Student: The target is a PPC domain-containing protein from Negativicutes: MEYKNIDSQHILVRLDPNDEIVTSLMQVAKEEHIALAMVQGLGAVKKVVMGVYNVPEQHYKANTLEGAFEMLSLTGTIDTMAGKPYSHFHIAVGDEQGAAHGGHLNEAIISATAEIVITKLAGSVDRRKSEETGLNIWQF

The starting binder is a nanobody: QLQLVESGGGLVQAGGSMRLSCAASGSIINYEMGWHRQAPGKQRELVAAIYHAFTYYDDSVKGRFTISRDNTKNTVYLQMNSLKVEDTAVYYCARELPQFHDDIYWGQGTQVTVSS

In silico complex, binder last:
């Protein structure tokens, strides 16, 4: 992984083969002292663990895909909860047959490259657990 | 299913040291790993947590306890120094995906008893 601050608000991140997406972005967040940011990117992955939350059951189910995938989108936020760093990423990948798969991102391993932009926002936002949904929601 | 197995508990004199280990049957890389404790008649409370390179400690153990992890062994550690009688509890390892509260796994616990 290499990254560059291109201005006061934007960081370009290049992920390399065998880099893991979430670990890499959280390392950048630590080194750059990121309190609040948006994340967008694309690339190629060879493994992805992703899932879907069933709101009525308050249950998260993840699945593992391995193979050749285009990372069609990576979208998410970096913020805080209870004074601790908090990340929330979703991913969509395309397979060799052109089918798309997506969900909440647990883990993804780069096969070739990924290009990711971190947009830092001034300020901060915390989260609280919503008893209605069981999810960690922004507290304004 | 993911399994967490704690080890390293036992009896120790006040002022002594002890190291707990928690071996996971699966990856811990993008999860919050935590040590919780439950003293008799009390609620389970978070003692220390590690998420990537970020650590958290309860004020009662700060400076005395150190959490660490070895991602290649899927293992998390709690080094406990300068132990006090009030540290007596069952210590539980937990793995949590921070975004989903139903995606938390607990170990069976290991007893730590600090004698005066």
């Amino acid at each position: 992984m290499e990254y560059k601050n291109i201005d006061s608000q934007h960081i370009l991140v290049r992920l390399d083969p065998n880099d893991e997406i979430v670990t890499s972005l959280m390392q950048v967040a630590k080194e750059e002292h990121i309190a609040l940011a948006m994340v967008q990117g694309l690339g190629a992955v060879k493994k992805v663990v992703m899932g879907v939350y069933n709101v009525p059951e308050q249950h998260y189910k993840a699945n593992t895909l391995e193979g050749a995938f285009e990372m069609l989108s990576l979208t998410g936020t970096i913020d805080t909860m209870a004074g601790k760093p908090y990340s929330h990423f979703h991913i969509a990948v395309g397979d060799e047959q052109g089918a798309a798969h997506g969900g909440h991102l647990n883990e993804a391993i780069i096969s070739a490259t990924a290009e990711i932009v971190i947009t830092k926002l001034a300020g901060s936002v915390d989260r609280r657990k919503s008893e209605e949904t069981g999810l960690n929601i922004w507290q304004f | 299913q993911l399994q967490l197995v704690e080890s390293g508990g036992g009896l120790v004199q006040a002022g002594g040291s002890m190291r707990l280990s928690c071996a996971a049957s699966g990856s811990i890389i993008n999860y919050e790993m935590g040590w919780h404790r439950q003293a008799p008649g009390k609620q389970r409370e978070l003692v220390a947590a590690i998420y990537h390179a970020f650590t958290y400690y309860d004020d009662s153990v700060k400076g005395r306890f150190t959490i660490s992890r070895d991602n290649t062994k899927n293992t998390v550690y709690l080094q406990m120094n300068s132990l006090k009688v009030e540290d007596t509890a069952v210590y539980y390892c937990a793995r949590e995906l921070p975004q989903f509260h139903d995606d938390i796994y607990w170990g069976q616990g290991t007893q730590v008893t600090v004698s005066s």

Where does it sit?

Tutor: Numbering each chain sequentially, CDR1 lies by target E20, T23, N106 and E107, CDR2 by target M26, K30, K84 and P85, and CDR3 among target Y53, Y60, Y86 and H104. All structures and outcomes here are computed predictions, plausible but unverified by measurement.

Student: Binder L97 touches target Y60, and F100 nestles among target Y53, Y60, H104 and L135. How would predicted binding shift with L97P and F100L?

Tutor: It would likely weaken greatly, so the start remains our template. No reliable pose emerges. Proline may distort the loop, or leucine may fill the pocket poorly.

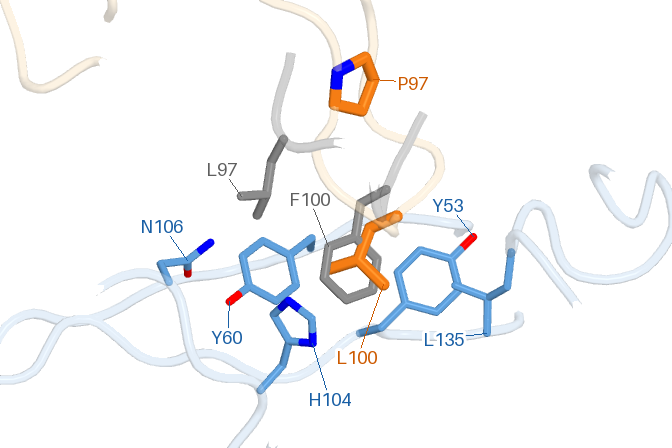
F100L and L97P by target Y53, Y60, H104 and L135, with old side chains gray, new ones orange and target residues blue. Dashes in these pictures mark polar contacts in a single prediction; a bond that most other predictions lack is treated as absent in the text.

Student: Binder I29 touches target E107, and F54 meets target K30 and P85. Do I29L and F54W favour modelled binding or disfavour it?

Tutor: They are predicted to favour it, and both enter the template. L29 adds target E20, while W54 adds target M26 and A29. Broader packing probably helps, though neither swap is isolated.

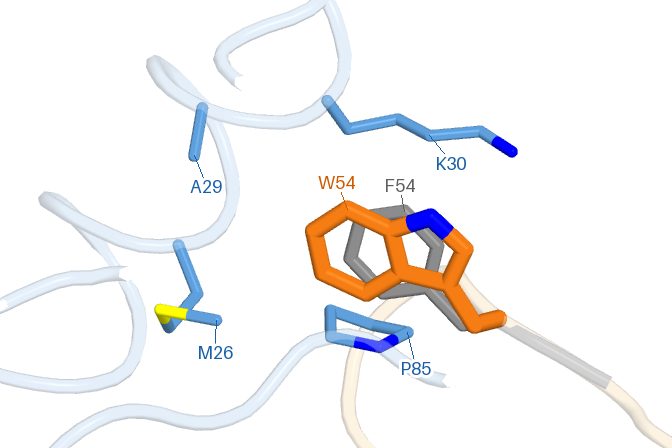
F54W by target M26, A29, K30 and P85.

Student: Binder Y56 now lacks a steady partner, while D102 hydrogen-bonds to target H59 and the Y60 backbone. Is the variant with Y56N and D102G predicted to bind better or worse than the template?

Tutor: About the same, so the template stays. N56 remains free, and G102 only grazes target Q58 and G134. The aspartate's bonds seem dispensable here.

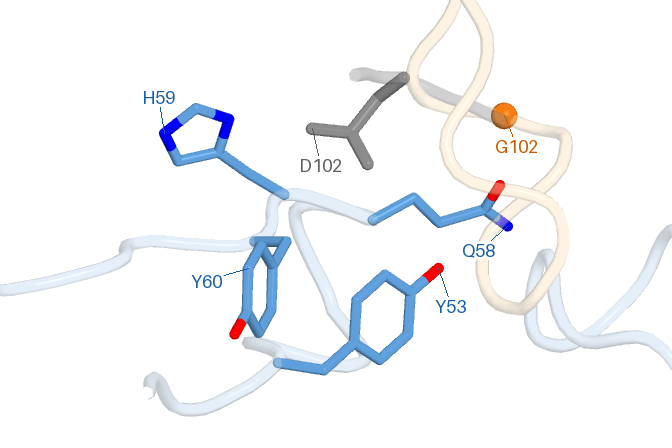
D102G by target Y53, Q58, H59 and Y60.

Student: Binder Y31 hydrogen-bonds to target N106, and L97 rests on target Y60. What would Y31V and L97V do to computed binding?

Tutor: They would likely weaken it, so neither is kept. Both valines lack steady contacts, probably being too short to reach.

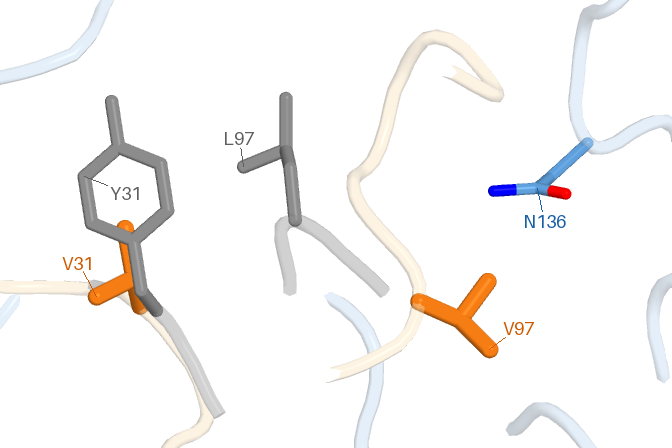
L97V and Y31V with target N136, the old binder overlaid on the new pose.

Student: Binder Y51 touches target P85 and hydrogen-bonds to target S87, while Y56 is unengaged. Are Y51W and Y56E expected to favour binding or disfavour it?

Tutor: They favour it in the predictions, and both are kept. W51 trades the hydrogen bond for a spread across target M26, P85 and Y86, and E56 forms a salt bridge with target K84. The larger ring, the charge pairing or both may be responsible.

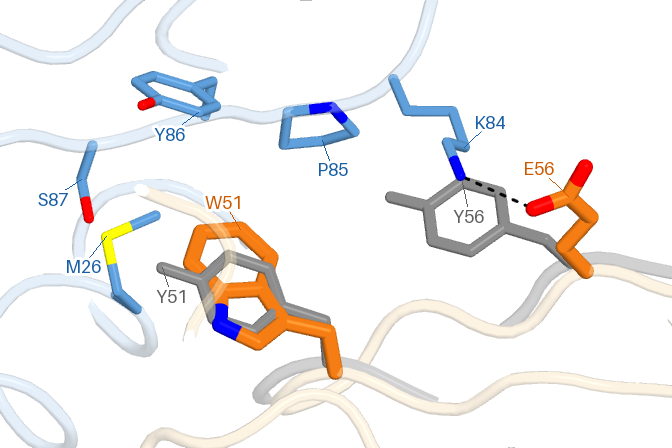
Y51W and Y56E by target M26, K84, P85, Y86 and S87.

Student: Binder A53 touches target K30 and bonds to it through the backbone, while F100 fills its pocket. Would the variant with A53W and F100H be expected to bind better or worse?

Tutor: Probably neither, so the template stands. W53 covers target M26, K30 and P85, but binder W54 loses the first two. H100 keeps the aromatic neighbours and loses target L135. Gains and losses may cancel.

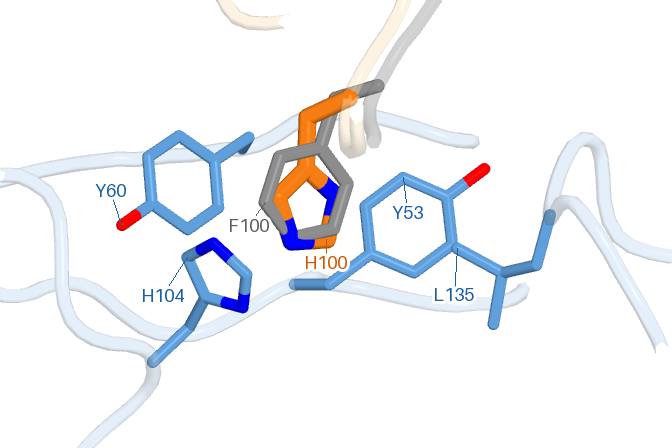
F100H by target Y53, Y60, H104 and L135.

Student: Binder L29 touches target E20 and E107, and N30 hydrogen-bonds to target E20, T23 and the N106 backbone. How would modelled binding respond to L29H and N30S?

Tutor: It would likely weaken, and both are dropped. H29 retains only target E20, and S30 merely brushes its neighbours. Serine seems too short to sustain asparagine's network.

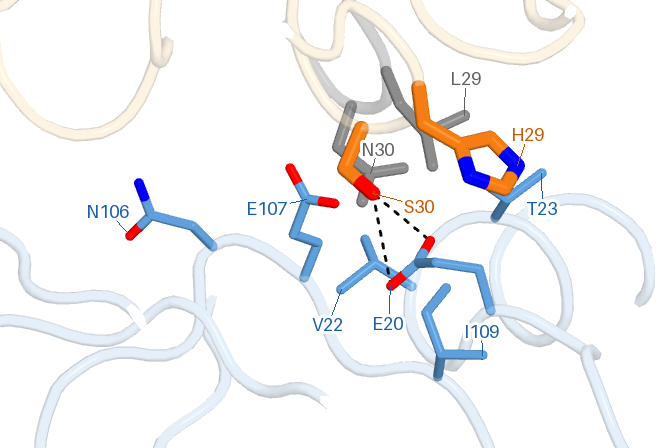
N30S and L29H by target E20, T23, N106 and E107.

Student: With binder N30 in that network and F100 in its pocket, do N30W and F100I help or hurt?

Tutor: They hurt predicted binding greatly, so the template holds. W30 lies against target V49, N106 and E107 without the hydrogen bonds, and binder Y31 loses its bond too. I100 keeps the same partners, which suggests, without proving, that position 30 is the trouble.

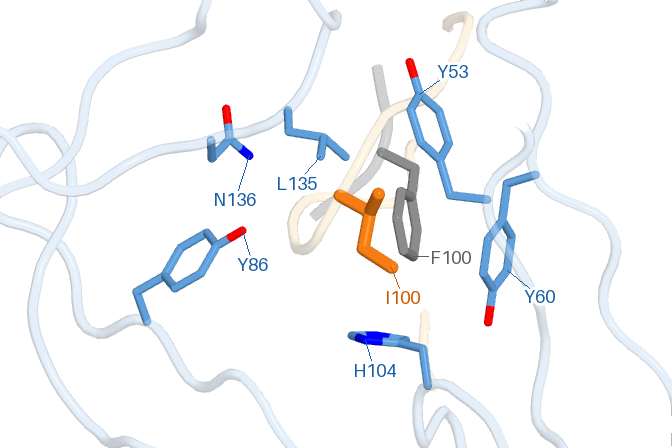
F100I by target Y53, Y60, H104 and L135.

Student: Beside F100, binder Q99 touches target Y86 and H104 and hydrogen-bonds to the target's S87 backbone. Is the variant with Q99H and F100Q predicted to bind better or worse?

Tutor: Far worse, as modelled, so neither swap stays. H99 bonds to target Y86 instead of S87, and Q100 loses target H104 and L135. The loop probably seats less snugly.

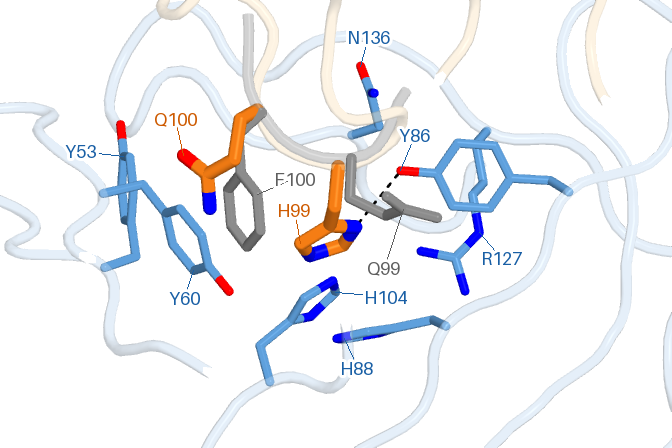
Q99H and F100Q by target Y53, Y60, Y86, H88 and H104.

Student: Binder S27 grazes target E107, and W54 covers target M26, K30 and P85. How would predicted binding shift with S27R and W54R?

Tutor: It would likely fall sharply, leaving the template unchanged. R27 forms a salt bridge with target E107 but approaches the positive target K47, and R54 touches only target K84. Lost packing and repulsion may outweigh the bridge.

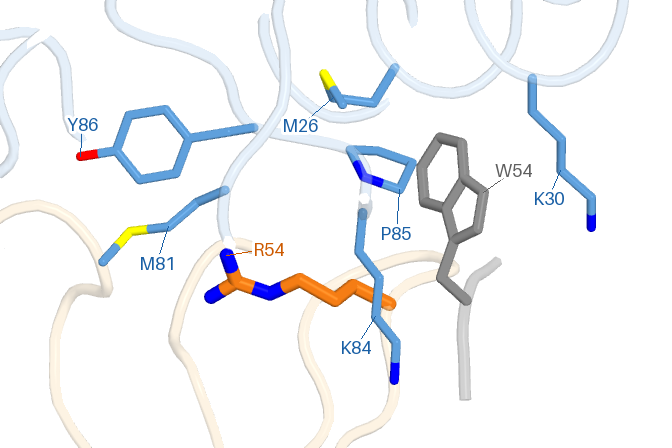
W54R by target M26, K30, K84 and P85.

Student: Binder L29 meets target E20 and E107, and D102 bonds to target H59 and Y60. Do L29Y and D102T favour computed binding or disfavour it?

Tutor: They are expected to disfavour it strongly, and are discarded. Y29 keeps both partners, while T102 bonds to the target's Q58 backbone instead. Since losing D102 is tolerated in an earlier round, the contacts don't explain this drop.

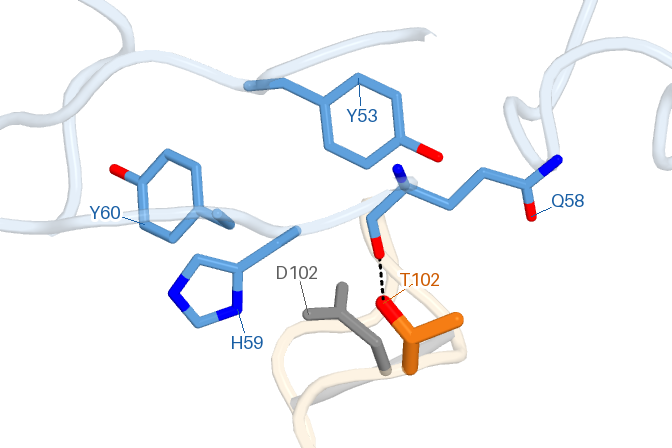
D102T by target Y53, Q58, H59 and Y60.

Student: Binder H52 touches target V22 and M26, with L29 and F100 placed as before. Would a design with L29Y, H52I and F100N be expected to bind better or worse?

Tutor: Far worse, by prediction, so none is kept. Y29 adds target I109 and I52 adds target T23, but N100 disengages, and binder N30 loses its bonds to target E20 and T23. Those losses plausibly dominate.

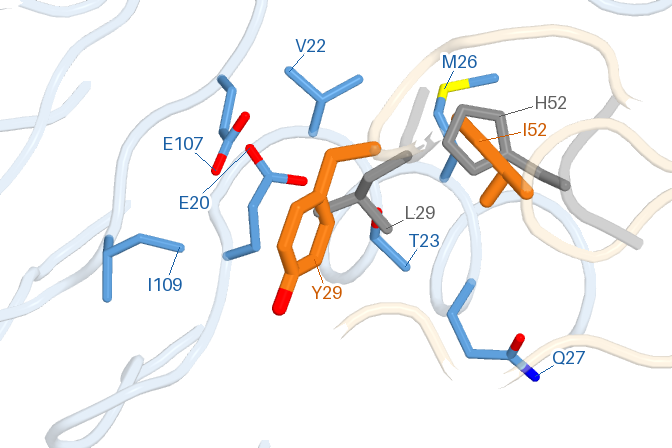
L29Y and H52I by target E20, V22, T23, M26, E107 and I109.

Student: Binder W51 covers target M26, P85 and Y86, and D103 skims target Y60. What would W51K and D103W do to modelled binding?

Tutor: They would likely weaken it greatly, so the template stays. Neither new residue finds a lasting partner. Lysine presumably cannot replace a broad ring on that largely nonpolar patch.

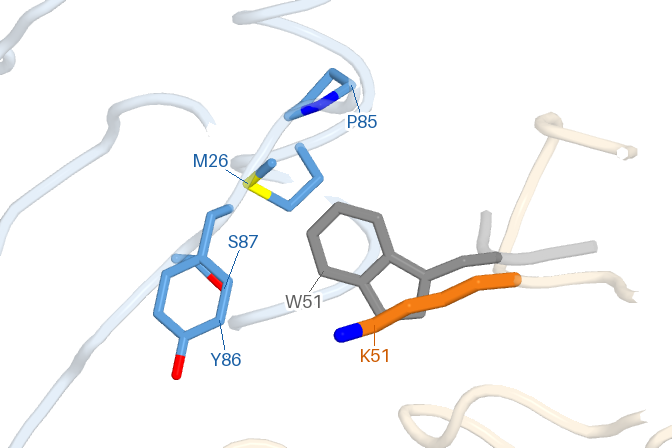
W51K by target M26, P85, Y86 and S87.

Student: Binder S27 is near target E107, Q99 bonds to target S87, and F100 occupies its pocket. Do S27Y, Q99S and F100S help or hurt?

Tutor: They hurt predicted binding badly and are dropped. With no trustworthy pose, I can only infer that serines leave the CDR3 site underfilled.

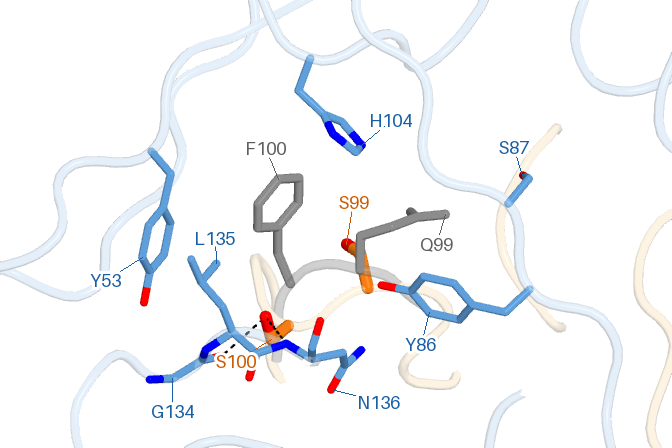
F100S and Q99S by target Y53, Y86, S87, H104 and L135.

Student: Binder P98 and H101 hydrogen-bond to target N136, H101 also touches target K129, and D103 skims target Y60. Is the variant with P98I, H101P and D103E predicted to bind better or worse?

Tutor: Better, as computed, and all enter the template. I98 keeps the backbone bond and adds target Y86, while P101 rests on target K129 and N136. E103 takes over binder D102's bonds to target H59 and Y60, and D102 pairs with target K129. Glutamate's reach may allow this rearrangement, though no swap earns sole credit.

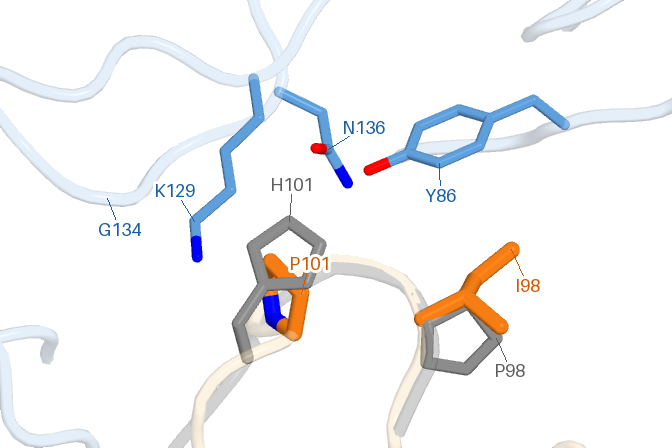
H101P and P98I by target Y86, K129, G134 and N136.

Student: Binder H52 touches target V22 and M26, L97 touches target Y60, and Q99 bonds to target S87. How would predicted binding shift with H52W, L97Q and Q99M?

Tutor: It would likely weaken greatly, so none is kept. W52 adds target T23 and Q97 bonds to target N106, but binder Y31 loses that partner. M99 lacks glutamine's hydrogen bond, and binder W51 loses target M26 and Y86. The new contacts may displace more useful ones.

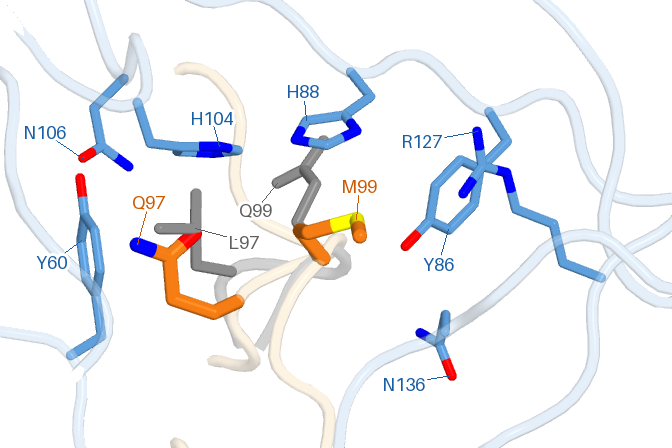
Q99M and L97Q by target Y60, Y86, H88, H104 and N106.

Student: Which design comes out best overall?

Tutor: The one carrying I29L, Y51W, F54W, Y56E, P98I, H101P and D103E, predicted to bind far better than the start, with a confidently modelled interface: QLQLVESGGGLVQAGGSMRLSCAASGSILNYEMGWHRQAPGKQRELVAAIWHAWTEYDDSVKGRFTISRDNTKNTVYLQMNSLKVEDTAVYYCARELIQFPDEIYWGQGTQVTVSS

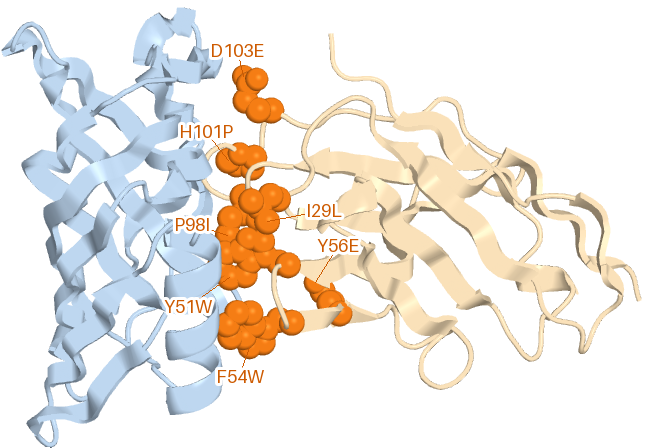
The final complex, with the target pale blue, the binder pale orange and side chains that differ from the start as orange spheres.

Student: So what does this target want from a binder?

Tutor: In CDR2, the predictions favour large aromatics at 51 and 54 over target M26 and P85, and an acid at 56 facing target K84. In CDR1, they favour leucine at 29 beside the hydrogen-bonding N30 and Y31.

In CDR3, they favour nonpolar residues at 97 and 98, glutamine at 99 to reach the target's S87 backbone, and a ring at 100, where phenylalanine serves and histidine seems tolerated. Proline at 101 and acids at 102 and 103 suit the edge by target K129 and H59.

They disfavour designs with positive charges at 51 or 54, tyrosine at 29, broken hydrogen bonds at 30, 31 or 99, or no ring at 100. Because every round combines swaps, each of these preferences remains an inference.